The target is the Lj965 prophage protein: MTTIIGFEEYFSKIERKNCMRLIPVKQATTLLKRICNDKSKYREIKLLTAKKGRSITVKNNGIELTLIENGYLHFSKNYSLKEISTCRHAVQAAFRKEFPRSNRAYLMTVLE

The starting binder was an antibody Fv: VH: DVQLQESGPSLVKPSQTLSLTCSVTGDSVGRRVWSWIRKFPGNRLEYMGYVTPLGETGYNPSLKSRISITRDTSKNQYYLDLNSVTTEDTATYYCANKSLRYWGQGTLVTVSA VL: DIVLTQSPATLSVTPGNSVSLSCRASQSIEKYLHWYQQKSHESPRLLIKYASTLLSGIPSRFSGSGSGTDFTLSINSVETEDFGMYFCQQGAQLLLTFGGGTKLEIK

Predicted starting complex, target first:
């Protein structure tokens, strides 16, 4: 069975893949703090190093936060959004680990 | 809070190029897919084409040799050029977002000698 | 090209009565069918996405049904502000197409 991929679905994927912007690391840390909230407007934040060799991805479904590291570490872990301080610590530690010498990072976001 | 507004001439002579501007607020022209649509007298709607974040375009085959959609991300605008117009191109022109949820107010362009 | 055929072309109704508008696609578009209202001197207003999903702010008297090739827009207890043009639009291909429209007018 072949399922049709519609116009909007096709271009939403293209928008997500091609809407990368370079931001200062300070702005990246602010965005990472903001996604660690059960009322966050961001559904997903992905940050890549300037050479795009390392990344972290943070997903927020309103109940849990999923942290994905793909760089020096390769793993995925879930955190409860009821424990915001734990979420923020984990996300910031992962960012420092994967971006130790970066002044800027590429940013991709998905909004609620 | 995305808003779109068309601007350009309301009267174009046959064989000339119809050129329209869409000004966008509340979102970035360079980050989304944007569309042009027109409505002919008699209430027929025609999708004209789109432009992507990479600047790639797709056009209605009926217009492919005459249409160009471009953009200027620094002005947050995108454009329609339709070459070699005839009276059959008289229509109300709309800009719209990818999902066709947000539309400009529309601008009537009359092609007449 | 996917052709959308709307019927009837014109539908006359007394306010308070219910109506159904038809849209038929020349090939299966699954549920990639959207409905718009356009009143005189206004831009099209999206009512329903994906055959049956009512947009926020649209009165609940509007509903949509169907999949594949046969689709219906229903308006229960038509109100005077409902008169105008109704268009279906398919989003199943990169070339979007619209139906010819149904004019809903007062009887």
């Amino acid at each position: 069975m072949t399922t049709i991929i519609g116009f909007e679905e096709y271009f939403s994927k293209i928008e997500r893949k091609n809407c990368m912007r370079l931001i200062p690391v300070k702005q990246a840390t602010t965005l990472l703090k903001r996604i660690c909230n059960d009322k966050s407007k961001y559904r997903e934040i992905k940050l890549l190093t300037a050479k795009k060799g390392r990344s972290i991805t943070v997903k927020n479904n309103g109940i849990e936060l999923t942290l994905i590291e793909n760089g020096y570490l390769h793993f995925s872990k879930n955190y409860s959004l009821k424990e915001i301080s734990t979420c923020r610590h984990a996300v910031q530690a992962a960012f420092r680990k994967e971006f130790p010498r970066s002044n800027r990072a590429y940013l991709m976001t998905v909004l609620e | 809070d995305v808003q779109l507004q068309e601007s350009g001439p309301s009267l174009v002579k046959p064989s000339q190029t119809l050129s329209l501007t869409c000004s966008v607020t509340g979102d970035s022209v360079g980050r989304r897919v944007w569309s042009w649509i027109r409505k002919f007298p008699g209430n027929r709607l025609e999708y004209m084409g789109y432009v992507t974040p990479l600047g790639e375009t797709g056009y209605n085959p009926s217009l492919k040799s005459r249409i160009s959609i471009t953009r200027d991300t620094s002005k947050n605008q995108y454009y329609l050029d339709l070459n070699s117009v005839t009276t059959e191109d008289t229509a109300t022109y709309y800009c719209a977002n990818k999902s066709l949820r947000y539309w400009g107010q529309g601008t009537l362009v009359t092609v007449s000698a | 090209d996917i052709v959308l055929t709307q019927s009837p072309a014109t539908l006359s109704v007394t306010p308070g009565n219910s109506v159904s508008l038809s849209c038929r696609a020349s090939q299966s578009i699954e549920k990639y069918l959207h409905w718009y209202q356009q009143k005189s001197h206004e831009s099209p207003r999206l009512l329903i996405k994906y055959a049956s999903t009512l947009l926020s702010g649209i009165p609940s008297r509007f509903s949509g049904s169907g999949s594949g090739t046969d689709f219906t827009l229903s308006i229960n207890s038509v109100e005077t502000e409902d008169f105008g043009m109704y268009f279906c639009q398919q989003g199943a291909q990169l070339l979007l197409t619209f139906g010819g429209g149904t004019k809903l007018e007062i009887k």

The site centred on a target helix that presented aromatic F7 and F11 beside acidic E8 and E15. Binder residues carry a heavy-chain or light-chain label here, and unlabelled residues are the target's. Numbering is sequential along each chain. All structures and binding outcomes were computed, not measured.

The first trial was heavy-chain K98->N + light-chain E30->S + light-chain G91->L, which weakened predicted affinity. The CDR-H3 lysine had lain against F7, E8 and F11 and formed a salt bridge with E15, while the glutamate and glycine had hydrogen-bonded to the target's backbone. The variant could not be placed reliably, so the cause stayed unclear.

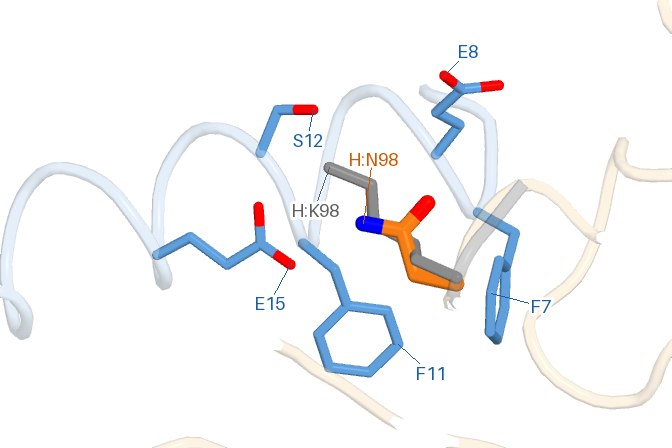
Heavy-chain K98->N on the earlier pose, with the old side chain gray, the new one orange, and target F7, E8, F11, S12 and E15 blue. Dashes in these pictures mark polar contacts in a single prediction; the text counts only contacts that most of the models share.

In a word, the prediction for heavy-chain G26->D + heavy-chain K98->A + light-chain H34->R was better. The alanine gave up the E15 salt bridge and touched only F11. The other positions had lacked steady contacts, but now the aspartate's backbone hydrogen-bonded to K41, and the CDR-L1 arginine rested on F7 and paired with E8. This trial alone could not divide the credit, and all three mutations entered the baseline, the best design so far.

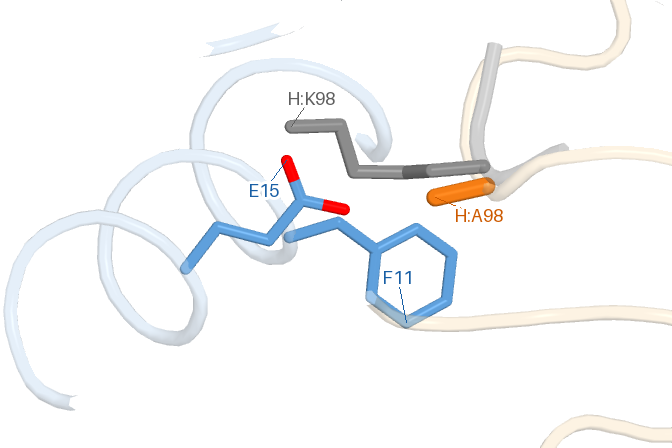
Heavy-chain K98->A near target F11 and E15, with the old binder laid onto the new pose.

The short version for light-chain T53->V: likely better binding, as modelled. The CDR-L2 threonine had touched I63, whereas the similarly sized but nonpolar valine had no steady partner. The contacts did not explain the gain, but the valine joined the baseline.

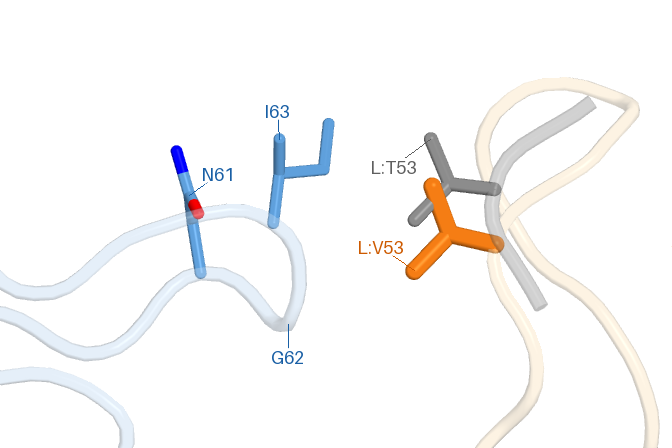
Light-chain T53->V beside target N61, G62 and I63.

The heavy-chain Y50->G + heavy-chain S99->Y + light-chain Q89->R variant underperformed the baseline in predicted binding. The new CDR-H3 tyrosine traded a hydrogen bond to the E112 backbone for broad contact, including E8, F11, E15 and L111. However, the glycine lost the old ring's contact with F11, and the arginine only grazed F7 and E8. Uncovering F11 may have cost more than the new ring supplied.

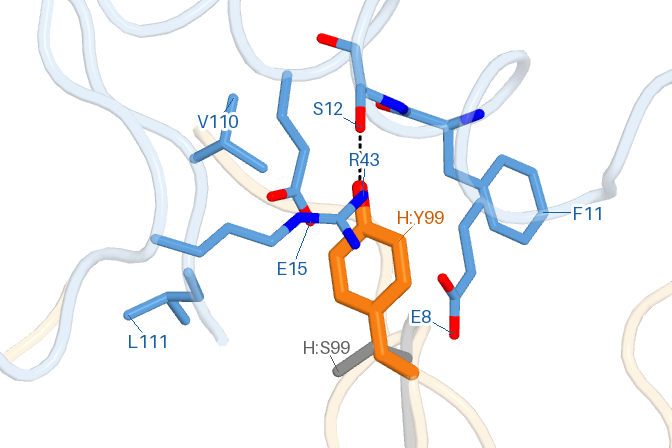
Heavy-chain S99->Y among target residues including E8, F11, E15 and L111.

What heavy-chain R31->V + heavy-chain V33->L + light-chain L55->E did, basically, was reduce predicted binding sharply. The valine touched M20 where arginine had touched C19, and the new leucine kept hold of F11 and I14. The glutamate lost its predecessor's contact with E112, plausibly through repulsion between acids, and the binder shifted on the target.

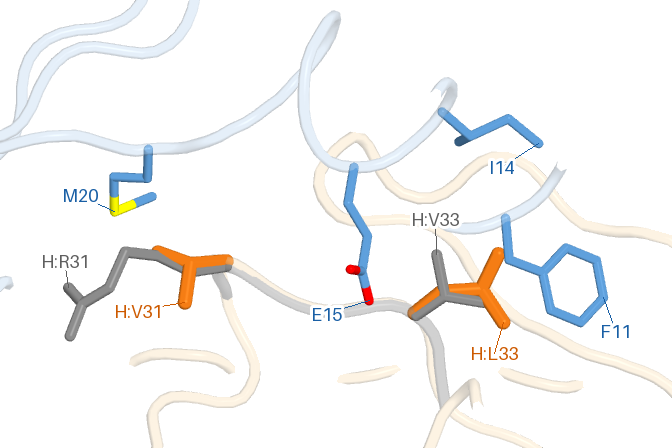
Heavy-chain V33->L and heavy-chain R31->V with target F11, I14, E15 and M20, overlaid on the new pose.

A note on the reversion light-chain R34->H: it greatly weakened predicted affinity. Histidine merely brushed F7 and lost the salt bridge to E8. This isolated one of the earlier mutations and suggested that arginine's reach and positive charge both mattered here.

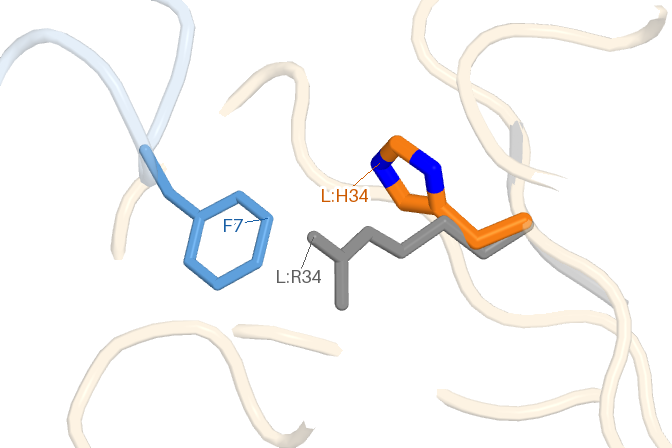
Light-chain R34->H beside target F7, overlaid on the new pose.

Summed up briefly, the prediction for heavy-chain V33->H was far worse. The CDR-H1 valine had nestled against F11 and I14, its backbone hydrogen-bonded to E15. No dependable pose emerged with histidine, which was perhaps too large and polar for that hydrophobic spot.

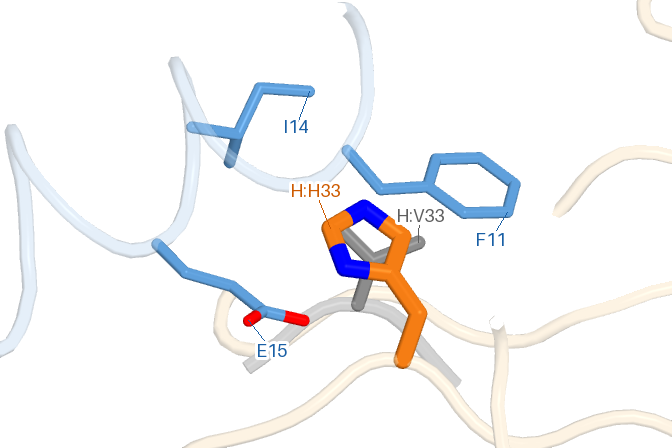
Heavy-chain V33->H with target F11, I14 and E15.

The short version for heavy-chain R32->K: much worse expected binding. This CDR-H1 arginine had formed a salt bridge with E15, hydrogen-bonded to T109 and leaned on L111. Lysine kept only some packing against E15, so positive charge alone apparently could not replace arginine's broad, hydrogen-bonding tip.

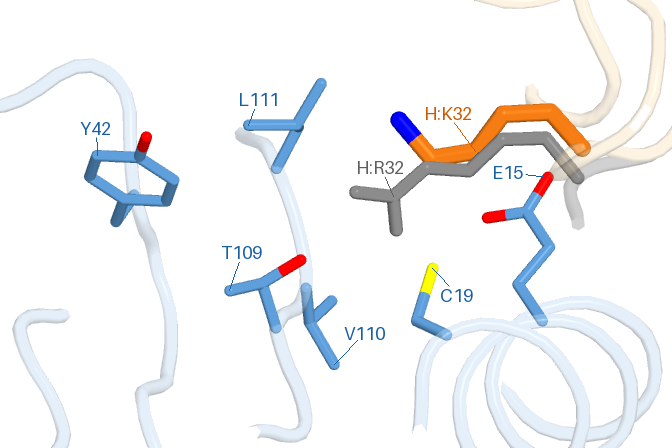
Heavy-chain R32->K among target residues including E15, T109 and L111.

The light-chain G91->Y variant roughly paralleled the baseline in modelled binding. The CDR-L3 hydrogen bond to F7 survived, as it ran between backbones. The ring reached E8, but light-chain R34 lost its packing on F7 and E8, possibly an even trade. The glycine stayed.

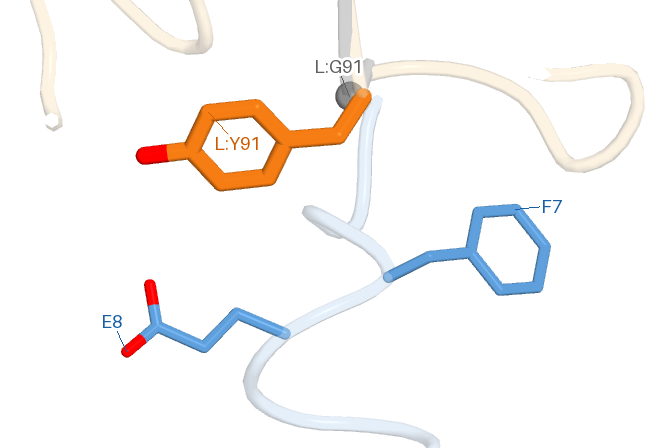
Light-chain G91->Y beside target F7 and E8.

What heavy-chain R101->M did was cut predicted binding severely. The CDR-H3 arginine had rested against E112, the acidic last residue of the target sequence, while uncharged methionine found no lasting partner. The binder moved, separating heavy-chain V2 from K41 and L111, and heavy-chain D26 from K41.

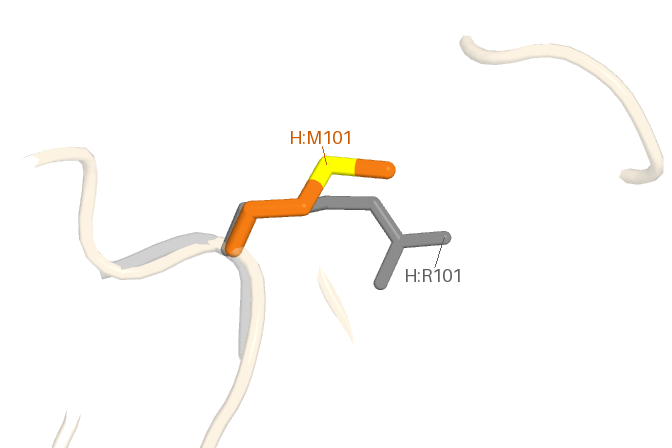
Heavy-chain R101->M overlaid on the new pose, with no target residue near enough to draw.

As for heavy-chain R32->P + heavy-chain R101->V + light-chain R34->L, it greatly weakened computed affinity. The salt bridges to E15 and E8 disappeared, as did the arginine contact with E112, and the pose changed. Stripping three arginines from an acidic surface probably hurt, in line with the single mutations at each position.

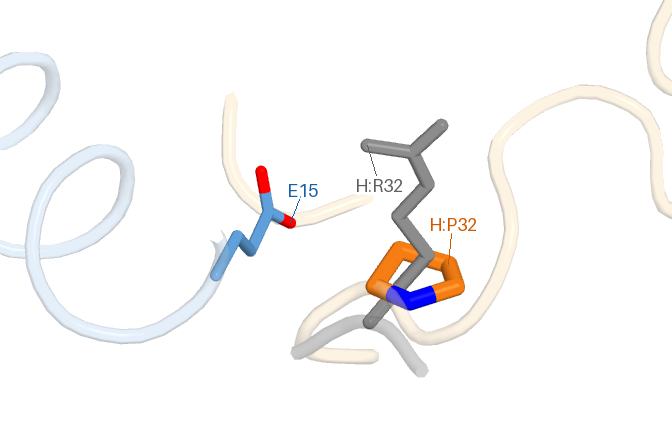
Heavy-chain R32->P near target E15, overlaid on the new pose.

If I had to sum up the prediction for heavy-chain Y102->D, it would be far worse. The CDR-H3 tyrosine had covered L111, a hydrophobic partner ill suited to a short, charged side chain. Aspartate made no stable contact, and the binder shifted.

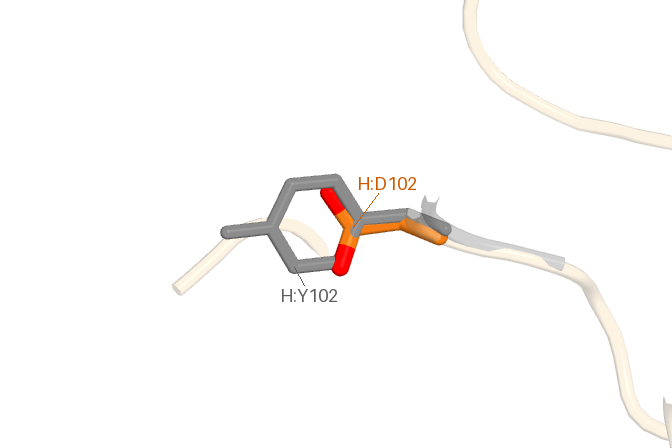
Heavy-chain Y102->D overlaid on the new pose, with no target residue in drawing range.

The short version for heavy-chain T52->I + heavy-chain R101->N + light-chain A92->L: much worse predicted binding. Isoleucine preserved the contact with I14, and leucine skimmed T3, I4 and G6 where alanine had no steady contact. Asparagine lost E112 and the pose moved, echoing the methionine trial and making the missing arginine a likely contributor.

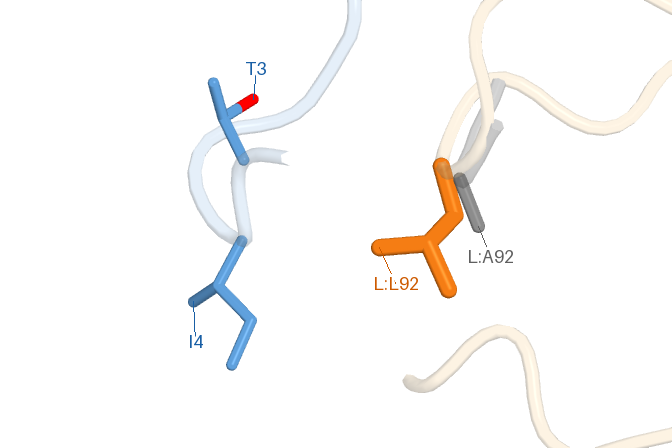
Light-chain A92->L near target T3 and I4, overlaid on the new pose.

The heavy-chain Y102->P variant fell far below the baseline in modelled binding. Again the L111 contact vanished and the binder shifted. Proline is nonpolar, but it constrains the backbone and probably lacked the reach of tyrosine.

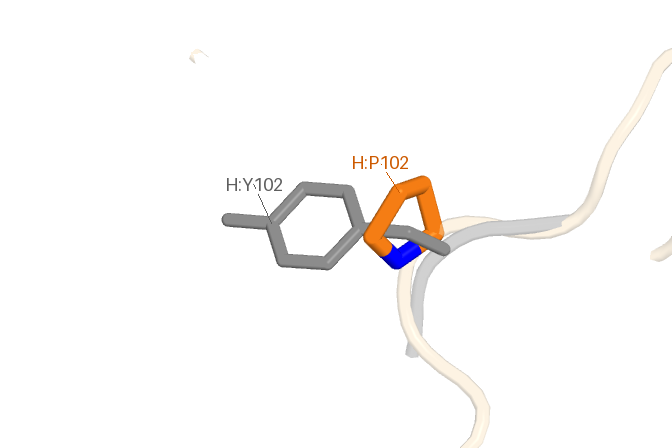
Heavy-chain Y102->P overlaid on the new pose, with no target residue close enough to show.

What heavy-chain Y102->K did was reduce predicted binding steeply. Lysine, though long, also failed to hold L111 or preserve the pose. With an acid, a base and proline all faring alike, the simplest inference was that the aromatic ring mattered.

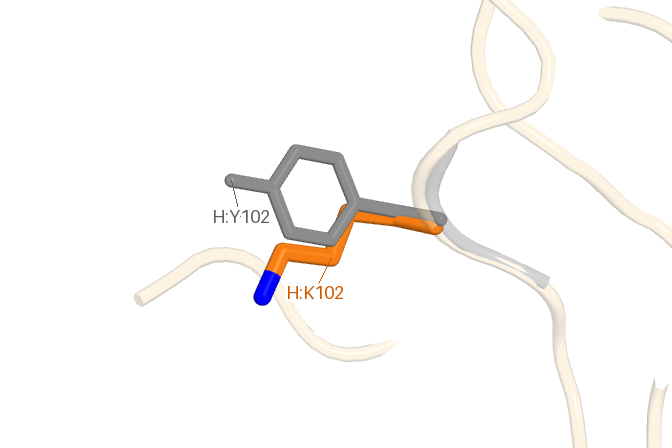
Heavy-chain Y102->K overlaid on the new pose, without any target residue near enough to draw.

A note on light-chain L96->F: it left predicted affinity about as it was. The larger CDR-L3 side chain kept F7 and added F11, but light-chain R34 lost F7 and light-chain L94 lost Y10. The gains and losses may have cancelled, and the baseline kept its leucine.

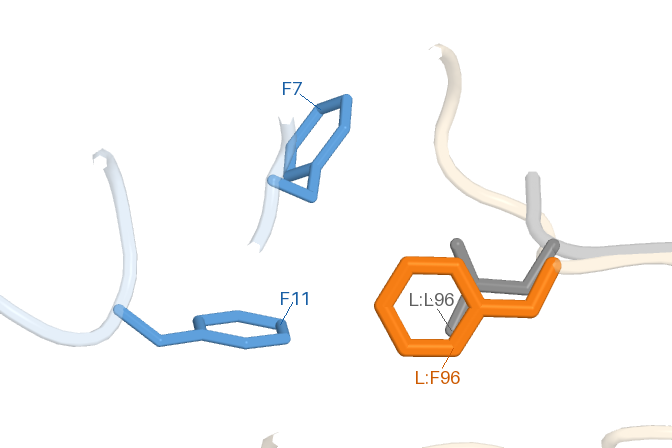
Light-chain L96->F with target F7 and F11.

In brief, the prediction for heavy-chain R32->Y was far better. Tyrosine gave up the salt bridge but still lay against E15 and L111, hydrogen-bonded to T109, and added packing on T109 and V110. Nearby, heavy-chain W34 reached L111, heavy-chain D27 hydrogen-bonded to Y42, and the backbone of heavy-chain R31 bonded to N18. Together with the lysine result, this suggested that a flat group engaging the target's strand mattered more than charge. The tyrosine entered the baseline.

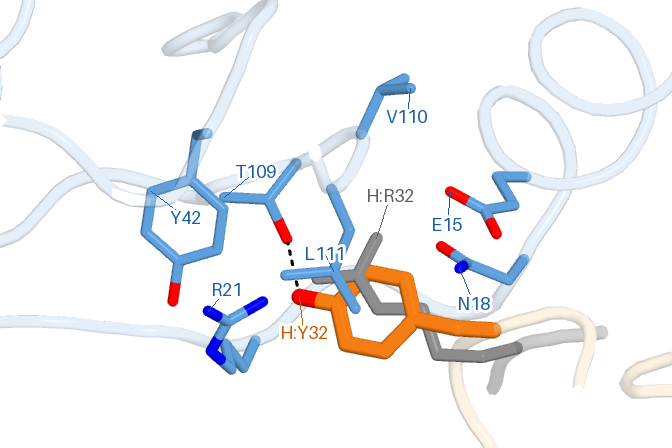
Heavy-chain R32->Y among target residues including E15, T109, V110 and L111.

The short version for heavy-chain W34->I + heavy-chain T52->W + heavy-chain Y102->D: much worse expected binding. The original tryptophan had touched L111, the threonine I14, and the tyrosine, by now, K41 and E112. The variant had no trustworthy pose to interpret, although the aspartate had already been costly alone in an earlier baseline.

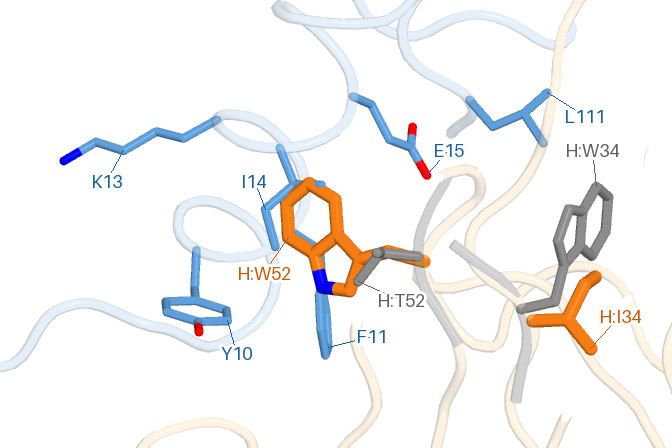
Heavy-chain T52->W and heavy-chain W34->I on the earlier pose, near target residues including F11, I14 and L111.

The best design overall carried heavy-chain G26->D + heavy-chain R32->Y + heavy-chain K98->A + light-chain H34->R + light-chain T53->V. Its interface was modelled with confidence, and its predicted binding was far better than that of the starting design.

Its sequence was: VH: DVQLQESGPSLVKPSQTLSLTCSVTDDSVGRYVWSWIRKFPGNRLEYMGYVTPLGETGYNPSLKSRISITRDTSKNQYYLDLNSVTTEDTATYYCANASLRYWGQGTLVTVSA VL: DIVLTQSPATLSVTPGNSVSLSCRASQSIEKYLRWYQQKSHESPRLLIKYASVLLSGIPSRFSGSGSGTDFTLSINSVETEDFGMYFCQQGAQLLLTFGGGTKLEIK

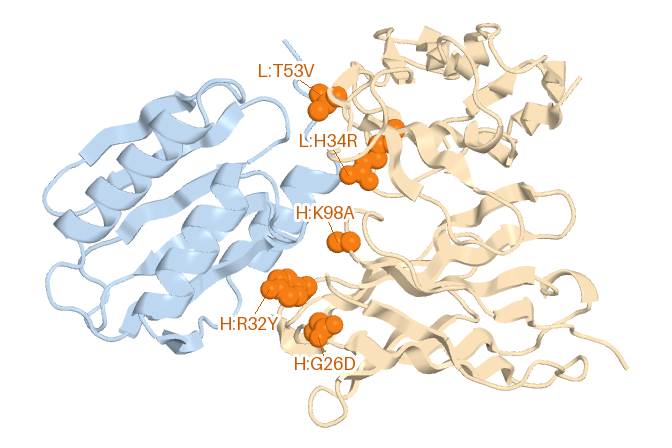
The whole final complex, with the target pale blue, the binder pale orange, and side chains that differ from the start as orange spheres.

The predictions favor a binder that holds both the target's helix and its end segment, T109 to E112. On the helix, that means arginine at light-chain 34 to pair with E8, a compact hydrophobic residue such as heavy-chain V33 against F11 and I14, and nonpolar cover for F7 and F11. Toward the end segment, they favor tyrosine at heavy-chain 32 to span E15 and the strand, arginine at heavy-chain 101 against E112, and tyrosine at heavy-chain 102. Valine is preferred to threonine at light-chain 53, where it lay against G62 and I63 in the final model.

Extra aromatic bulk at light-chain 91 or 96 brought no clear predicted benefit. The changes to avoid are histidine at heavy-chain 33, lysine at heavy-chain 32, loss of the ring at heavy-chain 102, and removal of the arginines facing E8 and E112.